# Minibinder mutations against L-threonylcarbamoyladenylate synthase

The target is L-threonylcarbamoyladenylate synthase from a Deltaproteobacteria bacterium, and the sequence shown may be one domain of the protein.

Target sequence: MALKAEVLGVEEEHIWRAAQTIKRGGIVVYPTESFYGIGADATNEDAVKRVFKIKKRRENNPILLIIGKKDMLYPLVNNIPDNAQRLINRFWPGALTIIFNASKNILPILSGGTGKIGVRISGNAVARRLSELSGVPITGTSANISGRPPCRSADEVIGELKGIDMVLDAGILDAEMGTTVIDITERPPKVLRKGLIAERILMECIGEIDHA

Starting minibinder, 70 residues: LLEEVEEIVEEFMEEQGDNDPDLYEELLRIARRLFRRAKRKGESRERALYKIQFAFRLAHNRRRRRRRRR

Predicted complex (target, then binder):
Amino acid sequence: MALKAEVLGVEEEHIWRAAQTIKRGGIVVYPTESFYGIGADATNEDAVKRVFKIKKRRENNPILLIIGKKDMLYPLVNNIPDNAQRLINRFWPGALTIIFNASKNILPILSGGTGKIGVRISGNAVARRLSELSGVPITGTSANISGRPPCRSADEVIGELKGIDMVLDAGILDAEMGTTVIDITERPPKVLRKGLIAERILMECIGEIDHA
Amino acid sequence: LLEEVEEIVEEFMEEQGDNDPDLYEELLRIARRLFRRAKRKGESRERALYKIQFAFRLAHNRRRRRRRRR
């Protein structure tokens, strides 16, 4: 019997079923405001390892996390500096990933050995609700084999990725860019990836920033 | 708040369908430690509860992982 992903819509009952799958260590593909993401329970090392395997991703490449509510950030990080608080207040929920110094509770495989973790409250309500109902941060890496373009539809995801348990199908996603990624552990803060939020807008919020 | 620790642990254990007494005792220790720490630091009850739930999941997943490795 072939192992095939279950494809659901994005109604509340579908998200609830996806959350139960996450809780059991399953892998769920879900929509975001940019690309489809591959979700696993960030506290479950075996599930996270499955994400690396499915994507053919090197383990030294960190994986970002999506959380459903701001209060879920506190166990992930040791400290939220004032500039990060301003970014959160202005841009979350939204397409900004912020890199923090990771707490000791973060699985090392997620940080790629760097001691840092990227986190976002997604602008997509399905992604937020999935994390809320799962009760954990979920992985937020794009649903594609590493190095290939992000998939824009559930059919592309299923055609490219093996080992997915479930897909929350929100139709075609047509974002041109991923999230903007800023590292607030640097002084000045450093933009690591250009994305949907322009650097000028970030500078208005927190002043001087640097580029990778 | 500390008196609610047993209820919080029992609810988590029921949700997971897990009745391992060693896990129960570990979760009690975790919750008591984190509530006391939160009280010393002046953290709100809500923030403490989110930290506790996260720690519960880490502990539970570690035990499930050890069982699979045998």
């Amino acid at each position: 019997m072939a192992l095939k992903a279950e494809v659901l819509g994005v109604e509340e009952e579908h998200i609830w079923r996806a959350a139960q799958t996450i809780k059991r260590g399953g892998i769920v593909v879900y929509p975001t405001e940019s690309f489809y993401g591959i979700g696993a329970d960030a506290t479950n090392e075996d599930a996270v390892k499955r994400v690396f395997k499915i994507k053919k991703r090197r383990e030294n490449n960190p994986i970002l996390l999506i959380i459903g509510k701001k209060d879920m950030l506190y166990p992930l990080v040791n400290n939220i500096p004032d500039n990060a608080q301003r970014l959160i207040n202005r841009f979350w929920p939204g397409a900004l990933t912020i890199i923090f110094n990771a707490s000791k509770n973060i699985l090392p495989i997620l940080s790629g050995g760097t001691g840092k973790i990227g986190v976002r409250i997604s602008g997509n309500a399905v992604a937020r609700r999935l994390s809320e109902l799962s009760g954990v941060p979920i992985t937020g890496t794009s649903a594609n084999i590493s190095g290939r373009p992000p998939c824009r539809s559930a059919d592309e995801v299923i055609g490219e990725l093996k080992g997915i348990d479930m897909v929350l199908d929100a139709g075609i996603l047509d974002a041109e860019m991923g999230t903007t990624v800023i590292d607030i552990t640097e002084r000045p803060p450093k933009v690591l990836r250009k994305g949907l939020i322009a650097e000028r807008i970030l500078m208005e919020c927190i002043g001087e920033i640097d580029h990778a | 708040l500390l008196e609610e620790v047993e209820e919080i642990v029992e609810e988590f254990m029921e949700e997971q369908g897990d009745n391992d007494p060693d896990l129960y005792e570990e979760l009690l220790r975790i919750a008591r430690r984190l509530f006391r720490r939160a009280k010393r630091k002046g953290e709100s009850r809500e923030r403490a509860l989110y930290k506790i739930q996260f720690a519960f999941r880490l502990a539970h997943n570690r035990r499930r992982r050890r069982r699979r490795r045998r």

The site on the target includes a largely nonpolar patch formed by T43, P75, L76, V136 and P137, bordered by N105. Target K69, D71, M72 and Y74 lie to one side, and the polar residues N44, E45, D46 and K49 to the other. The starting binder lays its third helix across this surface.

All structures and effects described here come from computation rather than measurement. Each variant is made from the best design so far and compared with it, and every mutation is in the binder.

Variant 1. F54Q replaces a helix 3 phenylalanine that rests against target T43, P75, L76, N105 and P137. The binder is predicted to be looser than the starting design, so F54 stays. With glutamine it cannot be placed reliably on the target. A flexible polar amide is probably a poor substitute for a ring that covers so much nonpolar surface.

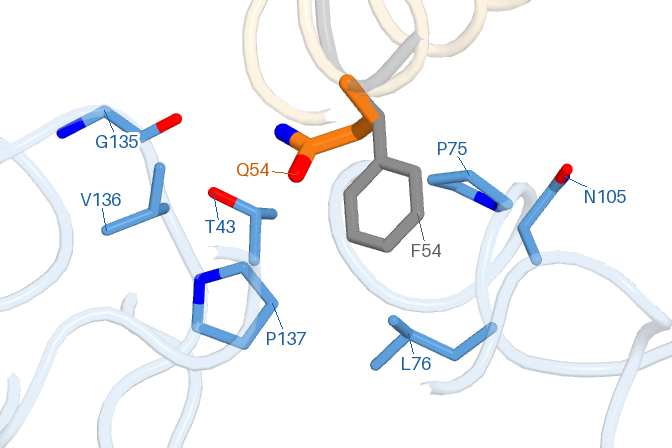
F54Q laid onto the earlier design's pose, with the old side chain in gray, the new one in orange and target residues, including T43, P75, L76 and P137, in blue. These views use one predicted model apiece and draw its polar contacts as dashes; the text follows the consensus of the predictions, so the two can differ.

Variant 2. Next is K51H, at a helix 3 lysine that lies against target Y74 and P75. It helps predicted binding and is carried forward. Histidine touches the same residues, so the gain may come from fit: a compact ring could sit against tyrosine and proline better than a long, charged chain.

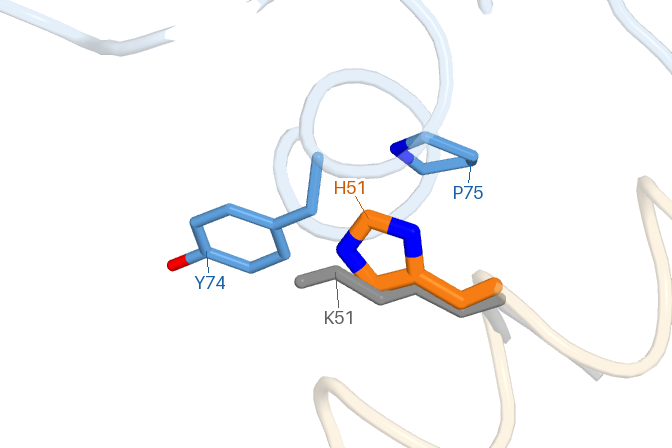
K51H beside target Y74 and P75.

Variant 3. R47I changes a helix 3 arginine that leans on target Y74. As a result, predicted affinity is neither clearly gained nor lost, and R47 stays. Isoleucine also contacts Y74, which suggests that a hydrocarbon surface is enough here and that the positive charge adds little.

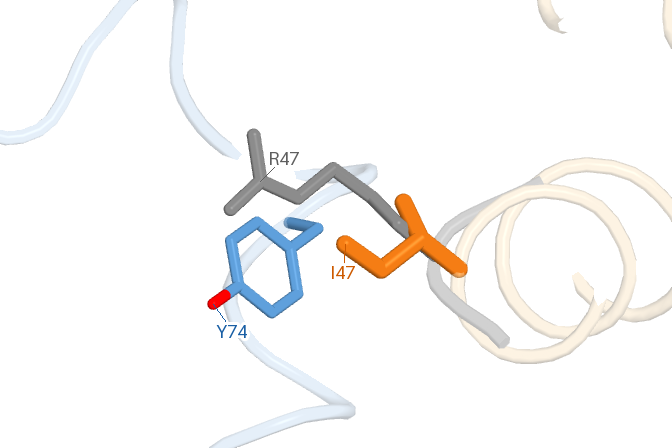
R47I beside target Y74.

Variant 4. F54W+R57L alters the ring on the nonpolar patch and an arginine one turn along helix 3. Binder R57 forms a salt bridge with target D41, hydrogen-bonds to the backbone of K23 and touches T43 and V136. The prediction is a far looser binder, and neither mutation is kept. No dependable binding arrangement emerges. Tryptophan may be too bulky, and leucine cannot make arginine's polar contacts, but the two effects cannot be separated.

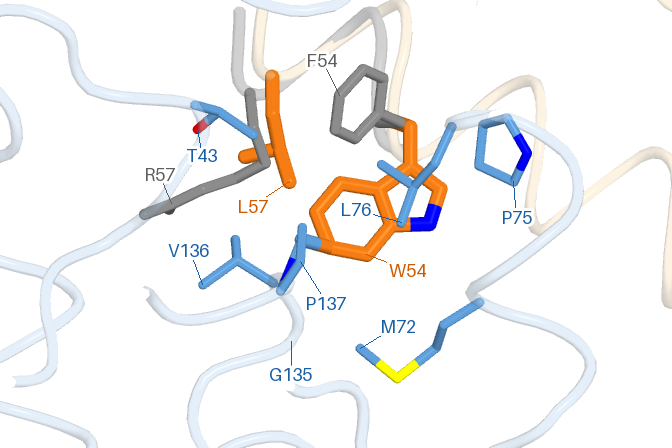
F54W+R57L with target T43, M72, P75, L76, V136 and P137.

Variant 5. Consider R47I+F54Y, where binder R47 touches target Y74 and binder F54 covers target T43, P75, L76, N105 and P137. The pair improves modelled binding, and both mutations are carried forward. The new side chains retain those contacts, while Y54 adds a hydrogen bond to the backbone of target N105 and binder R57 gains one to the backbone of target S134. Since R47I alone makes little difference, tyrosine is the likely source of the gain, its hydroxyl anchoring a ring that already fits.

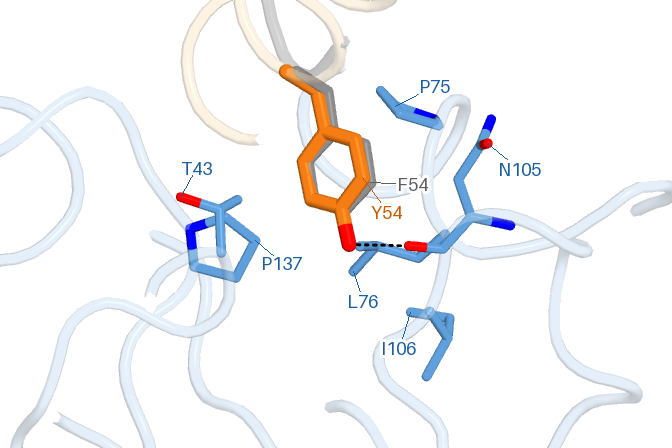
F54Y among target T43, P75, L76, N105 and P137.

Variant 6. E46L removes a helix 3 glutamate that sits near the like charge of target D71. A large amount of predicted affinity is lost, so E46 stays. Leucine only grazes D71, and further along the helix binder N61 loses its hydrogen bond to target D41 and its packing against T43. Relieving a repulsion would normally help, and the local contacts do not explain the result. The distant losses may reflect a shift of the helix.

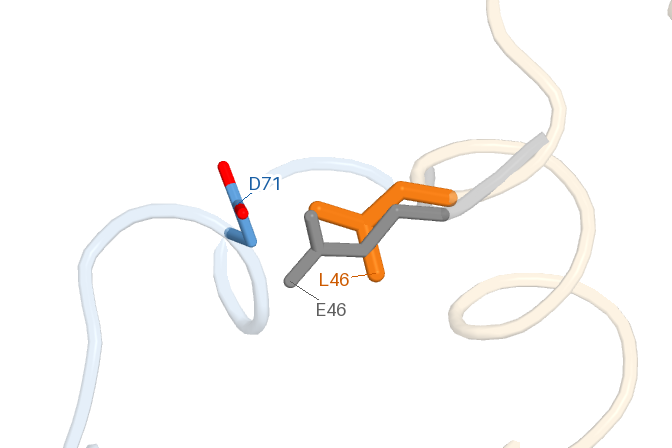
E46L beside target D71.

Variant 7. Y54H replaces the tyrosine that spans the nonpolar patch and bonds to the backbone of target N105. This binder is expected to be much looser than the best design so far, and Y54 stays. Histidine still touches target T43, P75 and N105, but loses L76, P137 and the backbone bond. Binder R57 and N61 also lose their respective bonds to target S134 and D41. The smaller, more polar ring probably fills the patch too poorly to hold its neighbours in place.

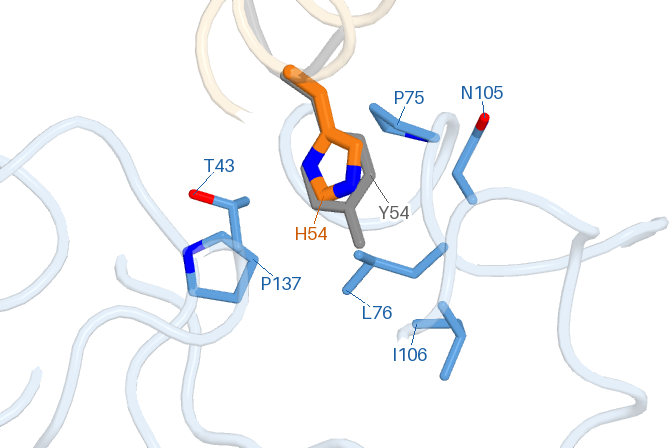
Y54H among target T43, P75, L76, N105 and P137.

Variant 8. R65H concerns an arginine late in helix 3 that forms salt bridges with target E45 and D46, close to the positive K49. It leaves predicted binding about the same and is not kept. Histidine lies against D46 and hydrogen-bonds to it. That bond, together with less repulsion from K49, may offset the lost salt bridges.

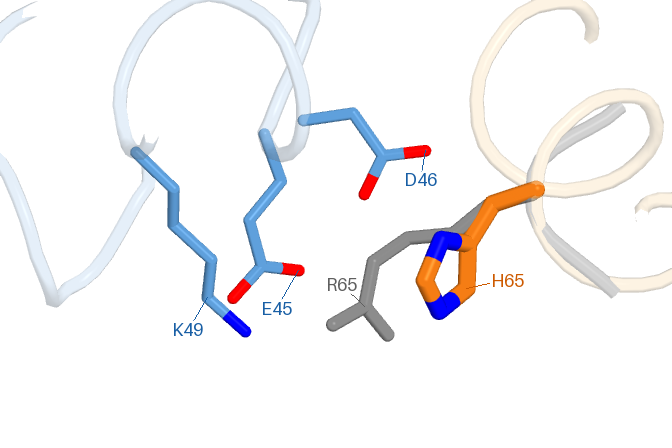
R65H near target E45, D46 and K49.

Variant 9. E15D+R68L changes salt-bridging residues on different helices: binder E15 in helix 1 pairs with target K23, and binder R68 in helix 3 with target D46. Computed affinity is essentially unchanged, and neither mutation is kept. Aspartate preserves the bridge to K23, while leucine makes no lasting contact with the target. The R68 bridge may be worth little, as is common for exposed charge pairs, though opposing effects could also cancel.

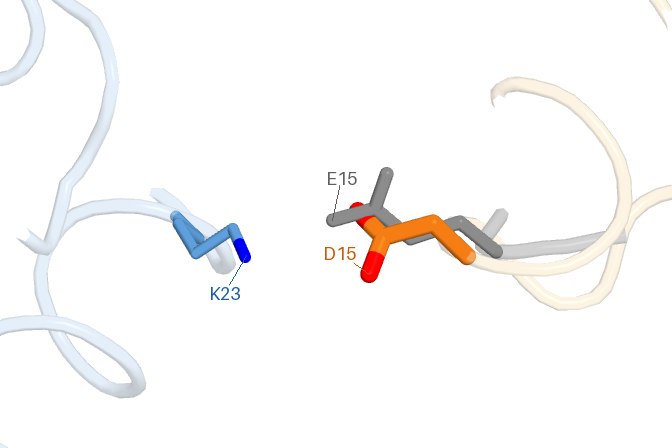
E15D beside target K23.

Variant 10. Y54E puts glutamate in place of the tyrosine lying on target T43, P75, L76, N105 and P137. The binder is predicted to be far looser, and Y54 stays. Its position on the target becomes uncertain. Burying a charge on this patch is probably costly, and as with glutamine, the broad aromatic surface is gone.

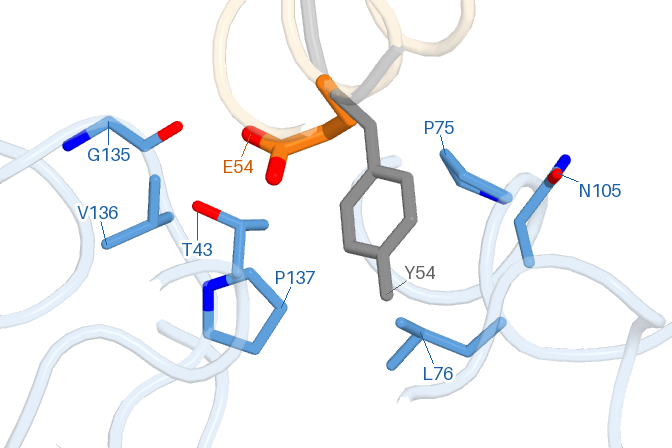
Y54E laid onto the earlier design's pose, with target T43, P75, L76, N105 and P137.

Variant 11. N61T+R64E involves two helix 3 residues. Binder N61 hydrogen-bonds to target D41 and to the side chain and backbone of T43, and rests on T43 and N44, whereas binder R64 just brushes target K23. The pair hurts predicted binding and is dropped. Threonine keeps the packing and the backbone bond but loses the other bonds, E64 has no stable partner, and binder R57 loses its bond to target S134. The thinner hydrogen-bond network is a plausible cause, although the charge reversal may contribute.

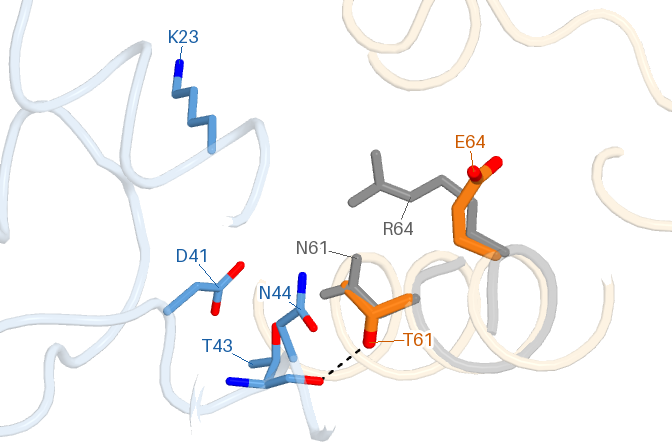
N61T+R64E with target K23, D41, T43 and N44.

Variant 12. Y50M replaces a helix 3 tyrosine that sits against target D71 and M72. The result is no clear gain or loss of predicted affinity, and Y50 stays. Methionine keeps both contacts and reaches target P75, while binder N61 loses its packing against target T43. A flexible nonpolar chain seems able to stand in for the ring here.

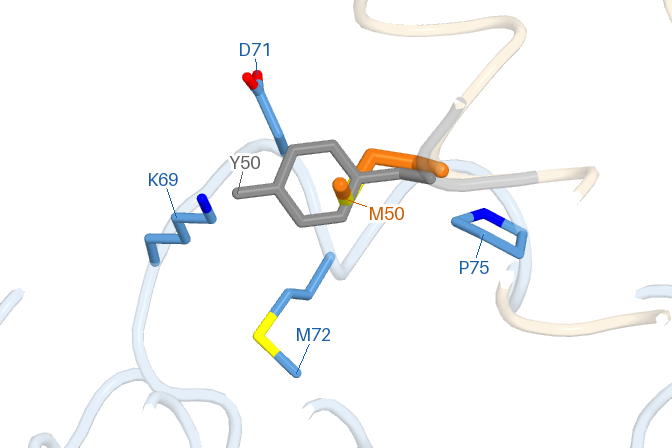
Y50M near target K69, D71, M72 and P75.

Variant 13. L58V+R64E shortens a helix 3 leucine that touches target T43, N105 and L107, and reverses the charge of the arginine that skims target K23. The modelled binder is much looser, and neither mutation is kept. Valine reaches only T43, E64 makes no persistent contact, and binder N61 loses its bond to target D41 and its packing against T43. The drop is larger than with N61T+R64E, which suggests that leucine's reach matters, but neither mutation is tested alone.

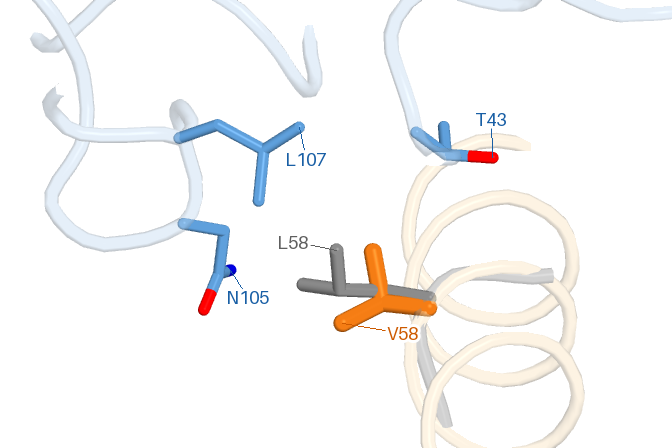
L58V with target T43, N105 and L107.

Variant 14. In Y50R+R57F, the old tyrosine lies on target D71 and M72, and the old arginine touches target T43 and V136 and bonds to the backbone of S134. The pair greatly hurts predicted binding and is dropped. No reliable complex is found from which to read new contacts. Phenylalanine cannot make the backbone bond, and arginine may suit position 50 less well than tyrosine or methionine, so either could be responsible.

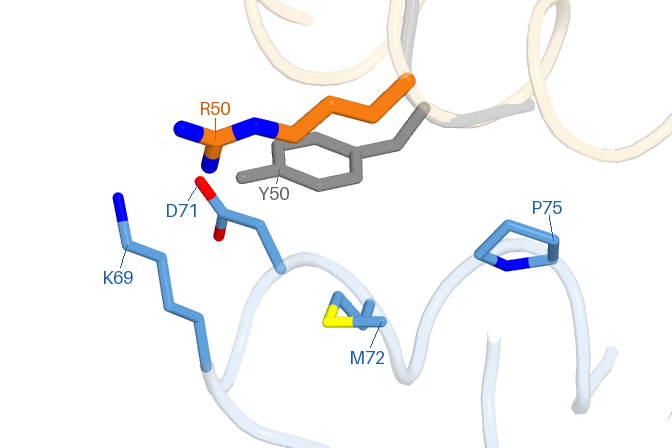
Y50R laid onto the earlier design's pose, with target K69, D71, M72 and P75.

Variant 15. Q16F changes a helix 1 glutamine that has no consistent contact with the target. A large amount of predicted affinity is gained, and the mutation is carried forward. Phenylalanine settles against target K23, the lysine that also pairs with binder E15. The ring probably covers the hydrocarbon part of the lysine, giving helix 1 a firmer hold alongside helix 3.

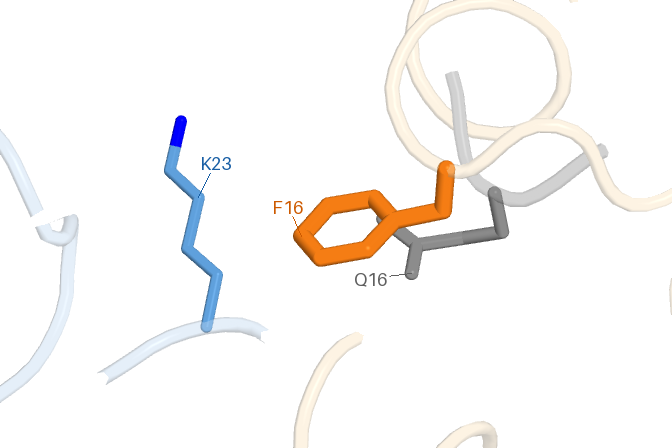
Q16F beside target K23.

Variant 16. R65K swaps one positive residue for another where arginine touches target E45 and forms a salt bridge with D46, near K49. The binder is predicted to be on par with the best design so far, and R65 stays. Lysine bridges to both E45 and D46 and remains close to K49. As histidine is also tolerated, this position seems to accept various polar partners for D46.

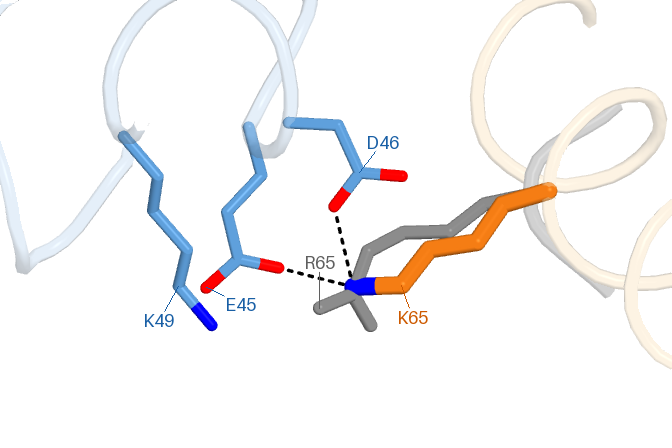
R65K near target E45, D46 and K49.

Variant 17. V5A trims a helix 1 valine that makes no sustained contact with the target. It does not appreciably change predicted binding, and V5 stays. Alanine likewise finds no regular partner on the target, so the position probably has little bearing on the interface.

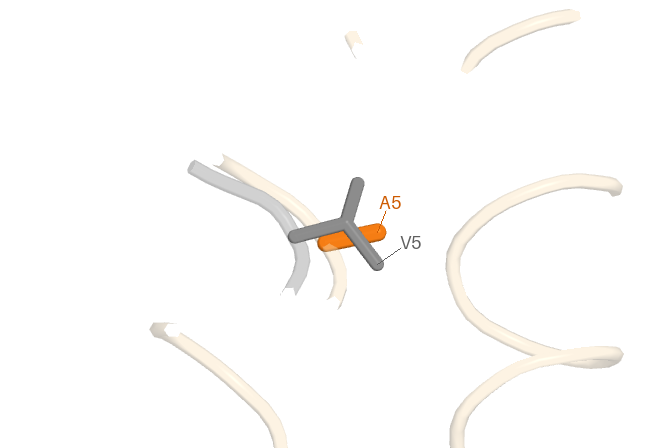
V5A, with no target residue close enough to be drawn.

The best design overall is variant 15, which carries Q16F+R47I+K51H+F54Y and is predicted to bind far better than the starting design, with a confidently modelled interface.

Final sequence: LLEEVEEIVEEFMEEFGDNDPDLYEELLRIARRLFRRAKRKGESREIALYHIQYAFRLAHNRRRRRRRRR

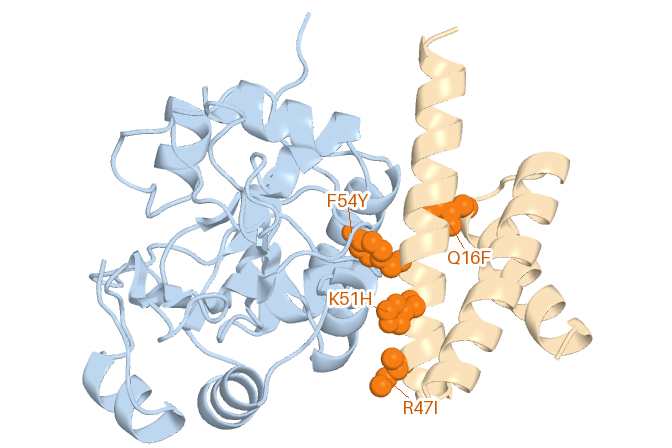
The whole final complex, with the target in pale blue, the binder in pale orange and the side chains that differ from the start as orange spheres.

The predictions favor a binder whose third helix is centred on tyrosine at position 54, covering target T43, P75, L76 and P137 and bonding to the backbone of N105. Phenylalanine serves less well, and glutamine, histidine and glutamate are best avoided. Around it, the favored design keeps R57 for target D41 and the S134 backbone, L58 for target T43, N105 and L107, and N61 for hydrogen bonds to target D41 and T43. Replacing R57 with a nonpolar residue, shortening L58, exchanging N61 for threonine and placing tryptophan at 54 all accompany predicted losses, as does R64E, although each is seen only alongside another mutation.

Beyond this centre, the predictions favor histidine at binder position 51 against target Y74 and P75, and especially phenylalanine at 16 against target K23, next to an acidic residue at binder position 15. The binder's edges are more permissive, accepting arginine or isoleucine at 47, tyrosine or methionine at 50, and arginine, lysine or histidine at 65. Position 46 is an exception: glutamate is strongly favored over leucine there, despite the nearby negative charge of target D71.